# A nanobody on a helical face of a cyclodeaminase/cyclohydrolase domain

The surface this nanobody covered was helical and rich in acidic side chains, with a few hydrophobic ones set among them. It belonged to a cyclodeaminase/cyclohydrolase domain-containing protein from Petrotogaceae. Every structure and binding outcome we will look at came from computational prediction, and none was measured.

The target sequence: MYKNMSFKEILNEISSTDPAPAGGTVTALVGALASALGYMVANYTISNGNDKDYENTLEVALENLIDIKEKLMEYAEESSKYVERIENIKEGEDKDKSLTAAAVFSFNIAKTCYSILKNCFTIYKYGNPVLKPEAKITCYLAWAALNSAIISVEANLEKINKTEEKENLLNDTIEFKNEADSLLKELKEEIKN

The starting nanobody: QVQLVESGGGLVQPGGSLRLSCVASGFTDENYLMNWFRQAPGKEREFVAGVRNKTGNTYYADSVKGRFTVSRDDAKNTVYLQMNSLKPEDTGVYYCKRLDVRTPYSLWGQGTQVTVSS

The two are predicted to dock like this:
């Protein structure tokens, strides 16, 4: 279980030639790191005095970000199980079912990373000015994790025979990417270099 | 050890009211949040409302603001969620959660079912 491993041990496992942990685990861990950093920005801001007008918004962001971090840590563990199942498919087993489940799982990671991006507005705009760099880093890492999760969705779907379920998920993915791109554009305007 | 026990769930008609309770056992003088989350069938769990124990400040998700109220009774180590003007989309399992803010650690209750249906 990755939650009981040192960071060095996790990195060594990722660097191995074993099929897991792989890209899905890495994506979830990057998202968890982003969420942890965003949590710190909100927590520091509230603890060191903030504008009372934004206290509710910051508290909501704080709770969202720690919940997201916890979810992504769980997803990092769960991701390896999907990889192992696909690697150990026996003759006669439904490969498309396993690949579909993996794609849906990766899509859930993507949606969870999108939630970090939504909270980036709050921590950047209303967070303590000393921590604006940390808020920016949170945004960039969440964006990277979101896009990495979409790569995993697409990679799994590409391997599936054409079915109505595959087409529905492809359409959902396209709509989600458009929504995420719109949010990212808005965030980039807010956090200008 | 802190344990969280939710109660007060049930079936209610749209427009109705329900009050959930979360009883915490254990020491609680530290800086922590007591929060309510909910999970609808087929959806991810979402934050609903909470209170910061040290200050008593309450905070709410936009979807419930004005309809739900968090309160507490420190003598009973109990946090309440008063849910008014209930809608079918409020249906789900409601979880109580304690977050230790300083070294973040979350403790979850087992959940209580709320169903809003005619």
């Amino acid at each position: 279980m990755y939650k009981n491993m040192s960071f060095k041990e996790i990195l060594n496992e990722i660097s191995s030639t074993d099929p897991a942990p792989a890209g899905g685990t890495v994506t979830a861990l990057v998202g968890a790191l982003a969420s942890a950093l965003g949590y710190m920005v909100a927590n520091y801001t509230i603890s060191n005095g903030n504008d009372k007008d934004y206290e509710n918004t910051l508290e909501v962001a704080l709770e969202n970000l720690i919940d997201i971090k916890e979810k992504l840590m769980e997803y990092a563990e769960e991701s390896s199980k999907y990889v192992e199942r696909i690697e150990n498919i026996k003759e006669g087993e439904d490969k498309d079912k396993s690949l579909t489940a993996a794609a849906v799982f990766s899509f859930n990671i993507a949606k969870t990373c999108y939630s970090i991006l939504k909270n980036c507005f709050t921590i950047y705009k209303y967070g303590n000015p000393v921590l604006k760099p940390e808020a920016k880093i949170t945004c960039y890492l969440a964006w990277a994790a979101l896009n990495s999760a979409i790569i995993s969705v697409e990679a799994n779907l590409e391997k599936i025979n054409k079915t109505e379920e595959k087409e529905n998920l492809l359409n959902d993915t396209i709509e989600f990417k458009n929504e995420a791109d719109s949010l990212l554009k808005e965030l980039k305007e807010e956090i200008k270099n | 050890q802190v344990q969280l026990v939710e109660s007060g769930g049930g079936l209610v008609q749209p427009g109705g009211s329900l009050r959930l309770s979360c009883v915490a056992s254990g020491f609680t003088d530290e800086n922590y949040l007591m929060n309510w989350f909910r999970q609808a069938p087929g959806k991810e769990r979402e934050f609903v409302a909470g209170v910061r124990n040290k200050t008593g400040n309450t905070y709410y998700a936009d979807s419930v603001k004005g309809r739900f109220t968090v309160s507490r009774d420190d003598a009973k180590n109990t946090v309440y969620l008063q849910m008014n003007s209930l809608k079918p989309e409020d249906t789900g399992v409601y979880y109580c959660k304690r977050l230790d803010v300083r070294t973040p650690y979350s403790l979850w209750g087992q959940g209580t079912q709320v169903t809003v249906s005619s």

Residues are numbered sequentially along each chain, without an antibody numbering scheme. The target presented an acidic stripe of E55, E59, E63, D67 and E70, flanked by V60, L62, I66 and Y39. The nanobody met it with all three CDR loops and part of its framework. Each candidate was built on the best design so far, which I will call the baseline, and compared with it.

## The CDR3 edge and CDR2

We begin with S106T, in CDR3, where the binder's serine made a hydrogen bond to target E70. The candidate ranked lower and was set aside. Threonine made the same hydrogen bond, so the contacts did not explain the drop. Its extra methyl group may have suited the loop's shape less well.

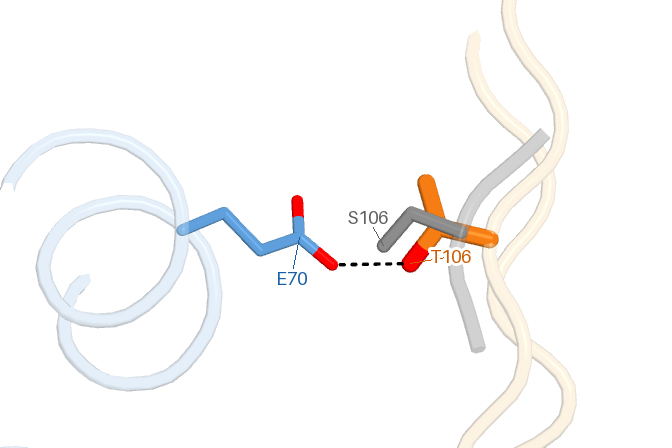
S106T beside target E70, with the old side chain in gray, the new one in orange and target residues in blue. Dashes in these pictures mark polar contacts in a single prediction; the discussion ignores those that don't recur across predictions.

Over in CDR2, Y59G removed a tyrosine that lay against the target's N56 and E59. Predicted binding was far weaker, and the model could not place the nanobody with confidence. Glycine has no side chain and loosens the backbone, so lost surface contact, added flexibility or both could have been responsible.

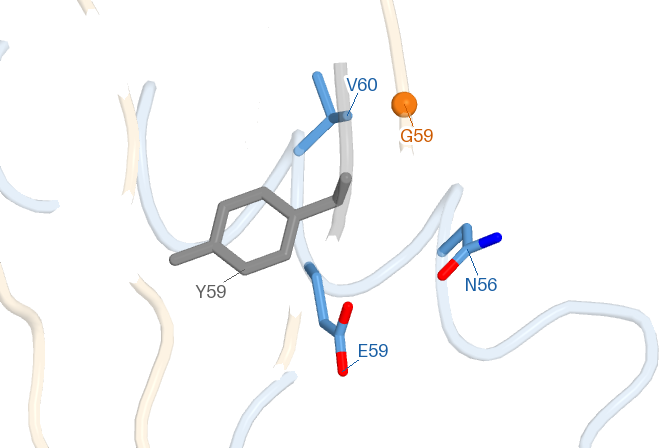
Y59G with target N56, E59 and V60.

N53S, also in CDR2, replaced an asparagine that had no consistent contact with the target. This candidate ranked far worse, with no reliable binding arrangement. The contacts offered no explanation. Asparagine often braces a loop through hydrogen bonds to its own backbone, and it may have done that here.

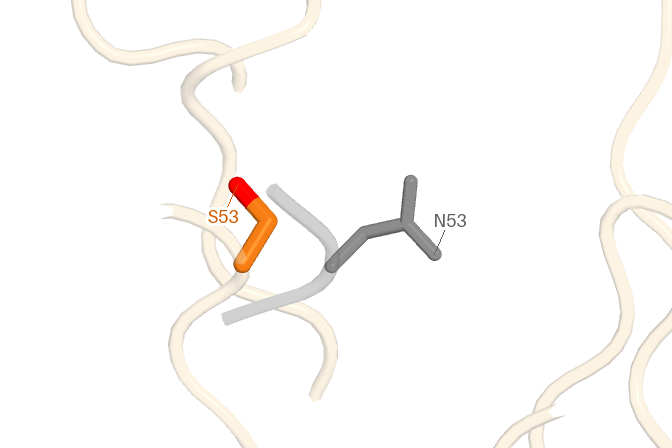
N53S, with no target residue near enough to be drawn.

Y59A returned to the binder tyrosine resting on target N56 and E59, this time leaving a methyl group. The modelled interaction got much weaker, and the docking was again uncertain. Alanine is less flexible than glycine, so flexibility alone seemed a poor explanation. More likely, this design needed more side chain here than a methyl. The starting design remained the baseline.

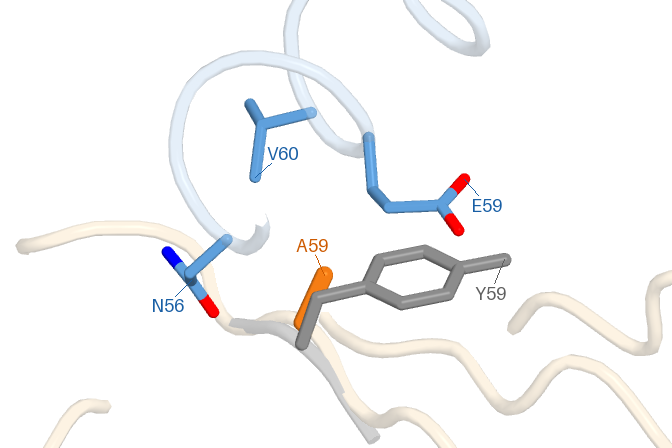
Y59A, laid onto the earlier design's pose, with target N56, E59 and V60.

## CDR3 and the hydrophobic patch

Now consider P104G. The binder's proline sat against target Y39 and I66, a hydrophobic patch beside the acidic stripe. The candidate ranked higher and became the baseline. Glycine only grazed target Y39, I66, K69 and E70, but contacts appeared elsewhere: the backbone of binder V101 formed a hydrogen bond to target N43, and framework R45 settled against target D67. Trading a rigid ring for the smallest, most flexible residue probably let the loop seat itself better.

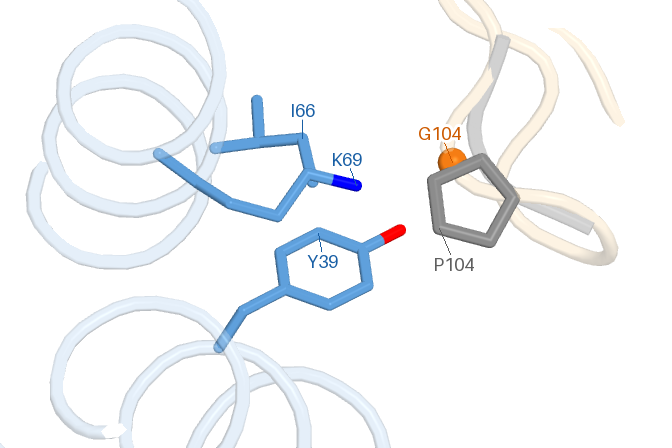
P104G with target Y39, I66 and K69.

With G104 in place, S106T came up again, replacing the serine that was hydrogen-bonded to target E70. Predicted binding was weaker, and serine stayed. Threonine kept the bond and also pressed against E70. So it had fallen behind in both backgrounds without losing that bond, which hinted that its branched shape was the cost.

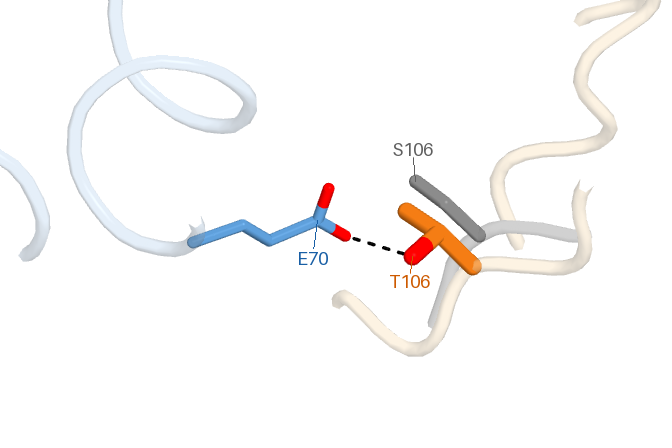
S106T in the G104 background, beside target E70.

G104I put a branched hydrophobic side chain where the binder's glycine had just brushed target Y39, I66, K69 and E70. It was expected to be a much weaker binder. No dependable pose emerged, so there were no new contacts to inspect. Isoleucine might look a natural partner for that patch, but it probably demanded room, or a backbone shape, that the loop could not provide.

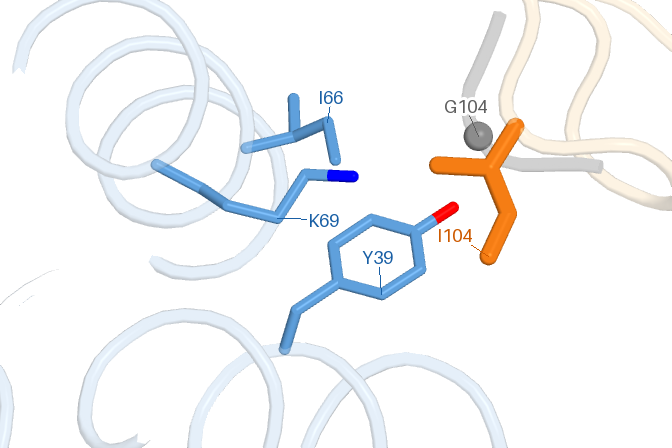
G104I with target Y39, I66 and K69.

G104V replaced the same lightly touching glycine with a branched side chain one carbon smaller. This candidate ranked lower, and glycine was retained. Valine did make contact with target Y39 and I66, but the backbone of binder V101 lost its hydrogen bonds to target Y39 and N43. Notice the trade: a local hydrophobic contact came at the expense of neighboring bonds. Glycine had now beaten proline, valine and isoleucine, suggesting that this position mainly had to let the loop lie close.

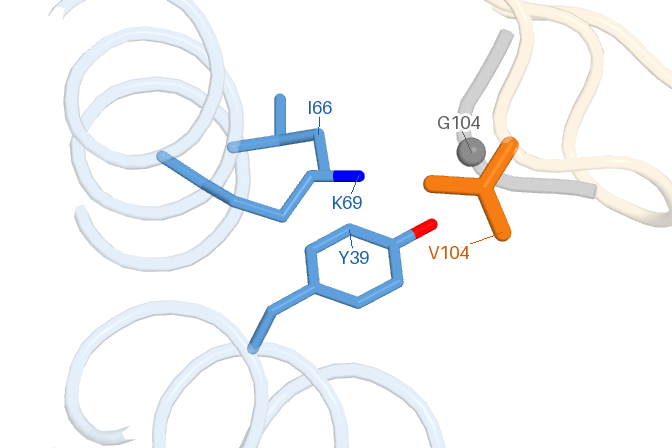
G104V with target Y39, I66 and K69.

Elsewhere in CDR3, L99I swapped a leucine that rested on target I66 for its isomer. The ranking fell sharply, the model found no convincing placement, and leucine was kept. The two residues are about equally large and hydrophobic, but isoleucine branches next to the backbone. That shape may have crowded the loop or fitted I66 poorly.

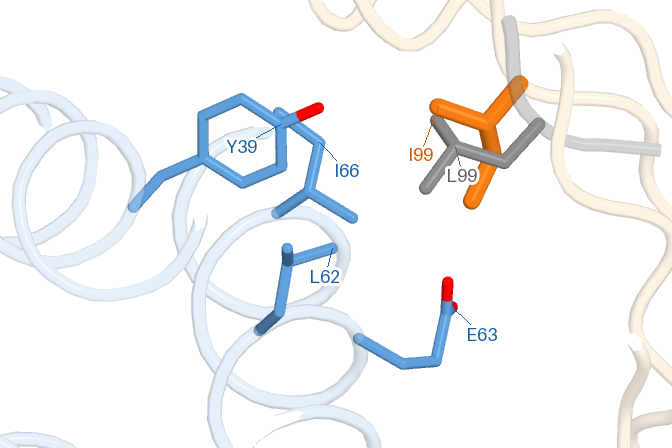
L99I with target Y39, L62, E63 and I66.

## CDR1 and the middle of the acidic stripe

That brings us to L33H, in CDR1. The binder's leucine had made only glancing contact with target E59, L62 and E63. The modelled interaction got stronger, and the substitution joined P104G in the baseline. Histidine lay against target L62 and formed a hydrogen bond to E63. Binder Y59 also gained a hydrogen bond and close contact with E63. Histidine probably suited this boundary because its ring offered a flat face to the leucine and a polar nitrogen to the glutamate.

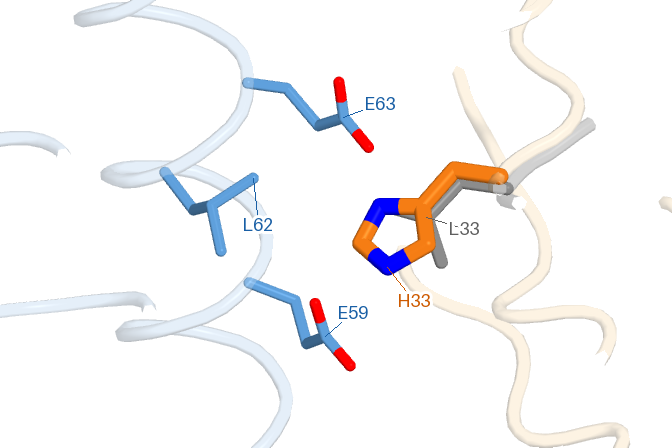
L33H with target E59, L62 and E63.

Close by, N35F replaced a binder asparagine that both touched target E63 and hydrogen-bonded to it. Predicted binding was much weaker, with no trustworthy pose, so asparagine stayed. Phenylalanine cannot make that bond, and its ring would probably have crowded the carboxylate in the middle of the interface.

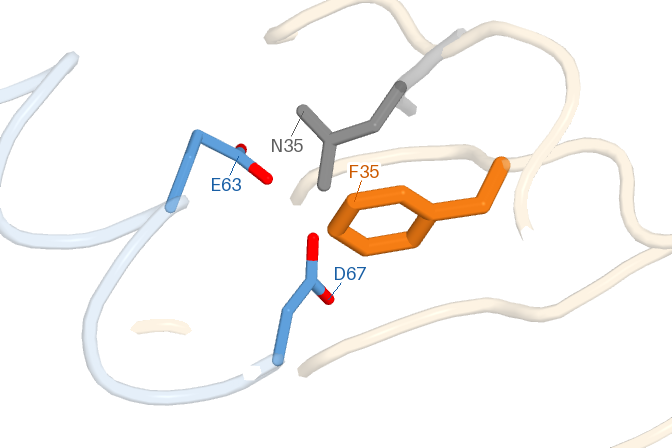
N35F with target E63 and D67.

## CDR2 and the end of the stripe

By this point, binder Y59 lay across target N56, E59, V60 and E63, with a hydrogen bond to E63. Y59V replaced it with valine. The candidate ranked about the same, and the baseline kept tyrosine.

Valine touched only target E59, and the interface rearranged. Binder R52 gained a salt bridge to target E63, while binder F37 and W108 came against target E63 and D67, respectively. Meanwhile, binder E44 lost a hydrogen bond to target Y75, and binder R45 lost its packing on target D67 and its salt bridge to E70. These changes may have balanced out. Valine perhaps supplied enough bulk where glycine and alanine had not, although those two were tried on an earlier baseline.

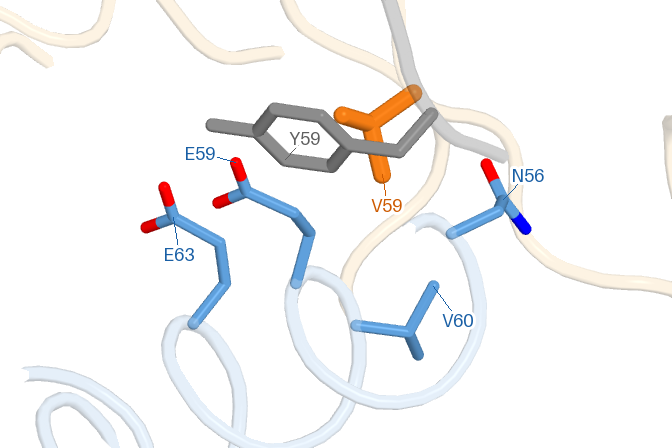
Y59V with target N56, E59, V60 and E63.

N57R introduced a positive charge where the binder's asparagine hydrogen-bonded to target E55. Predicted binding was essentially unchanged, and the substitution was not carried forward. Arginine lay along E55 and formed a salt bridge with it, while binder R45 lost its bridge to target E70. That loss may have offset the gain, or a bridge at this edge may have been worth little more than the hydrogen bond.

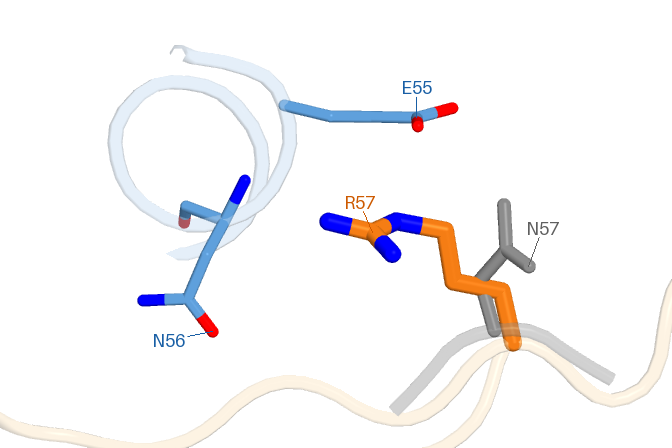
N57R with target E55 and N56.

Next door, T58E placed a negative charge where the binder's threonine had scarcely reached target N56. The ranking held about level, and threonine stayed. Glutamate also just skimmed N56. The side chain probably pointed toward solvent, which would explain why an extra acid was tolerated near an acidic target.

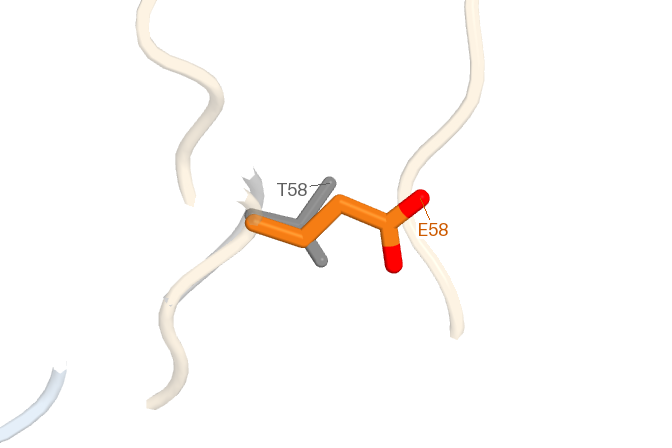
T58E, with no target residue near enough to be drawn.

R52K exchanged one positive residue for another, replacing the binder arginine that formed a salt bridge with target E59. The candidate was expected to bind about as well, so the baseline stood. Lysine bridged to both target E55 and E59 and lay against E59, and binder R45 was no longer in a like-charge pairing with target K71. Despite that appealing chemistry, either positive side chain seemed sufficient.

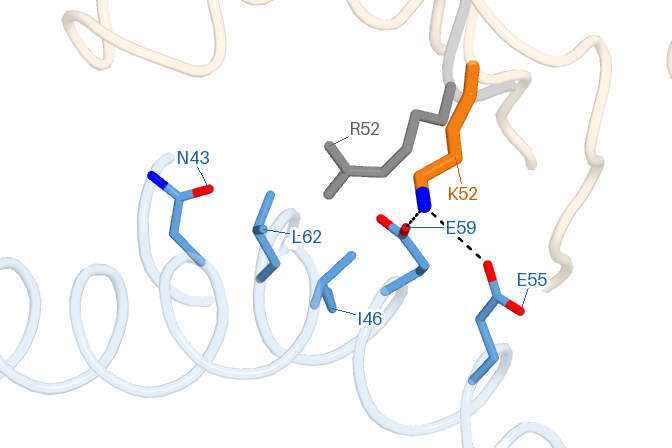
R52K with target N43, I46, E55, E59 and L62.

## The whole interface

The best design overall carried L33H/P104G. It ranked far higher than the starting nanobody, and its interface was predicted with confidence.

Its sequence: QVQLVESGGGLVQPGGSLRLSCVASGFTDENYHMNWFRQAPGKEREFVAGVRNKTGNTYYADSVKGRFTVSRDDAKNTVYLQMNSLKPEDTGVYYCKRLDVRTGYSLWGQGTQVTVSS

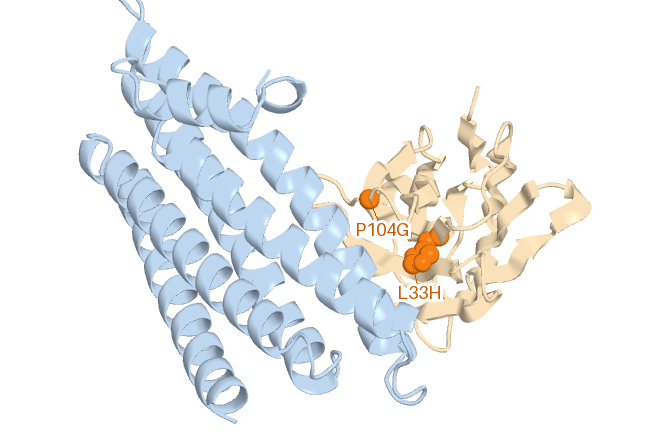
The final complex, with the target in pale blue, the binder in pale orange and the side chains changed from the start as orange spheres.

So what did this target want? The predictions favored polar and positive partners along its acidic stripe. Target E63 was the hub, taking hydrogen bonds from binder H33, N35 and Y59 and a salt bridge from K97. Binder position 33 did better with a polar ring that could also cover target L62, and position 35 with a small amide than with phenylalanine. Binder position 52 accepted arginine or lysine opposite target E59, position 57 accepted asparagine or arginine opposite E55, and position 59 tolerated valine in place of tyrosine.

At the hydrophobic patch of target Y39 and I66, the predictions favored leucine at binder position 99 and glycine at 104, with the V101 backbone bonded to Y39. Serine was preferred at binder position 106, facing target E70. The framework contributed too, with F47 on target V60 and E63, F37 on D67, and R45 bridging to D67 and E70, though these positions were never varied.

The predictions argued against isoleucine at binder position 99, valine or isoleucine at 104, threonine at 106, phenylalanine at 35, and glycine or alanine at 59. They also favored keeping binder N53 over serine, even without a steady target contact. Above all, they favored side chains that matched the local surface while apparently leaving the loops free to settle onto it.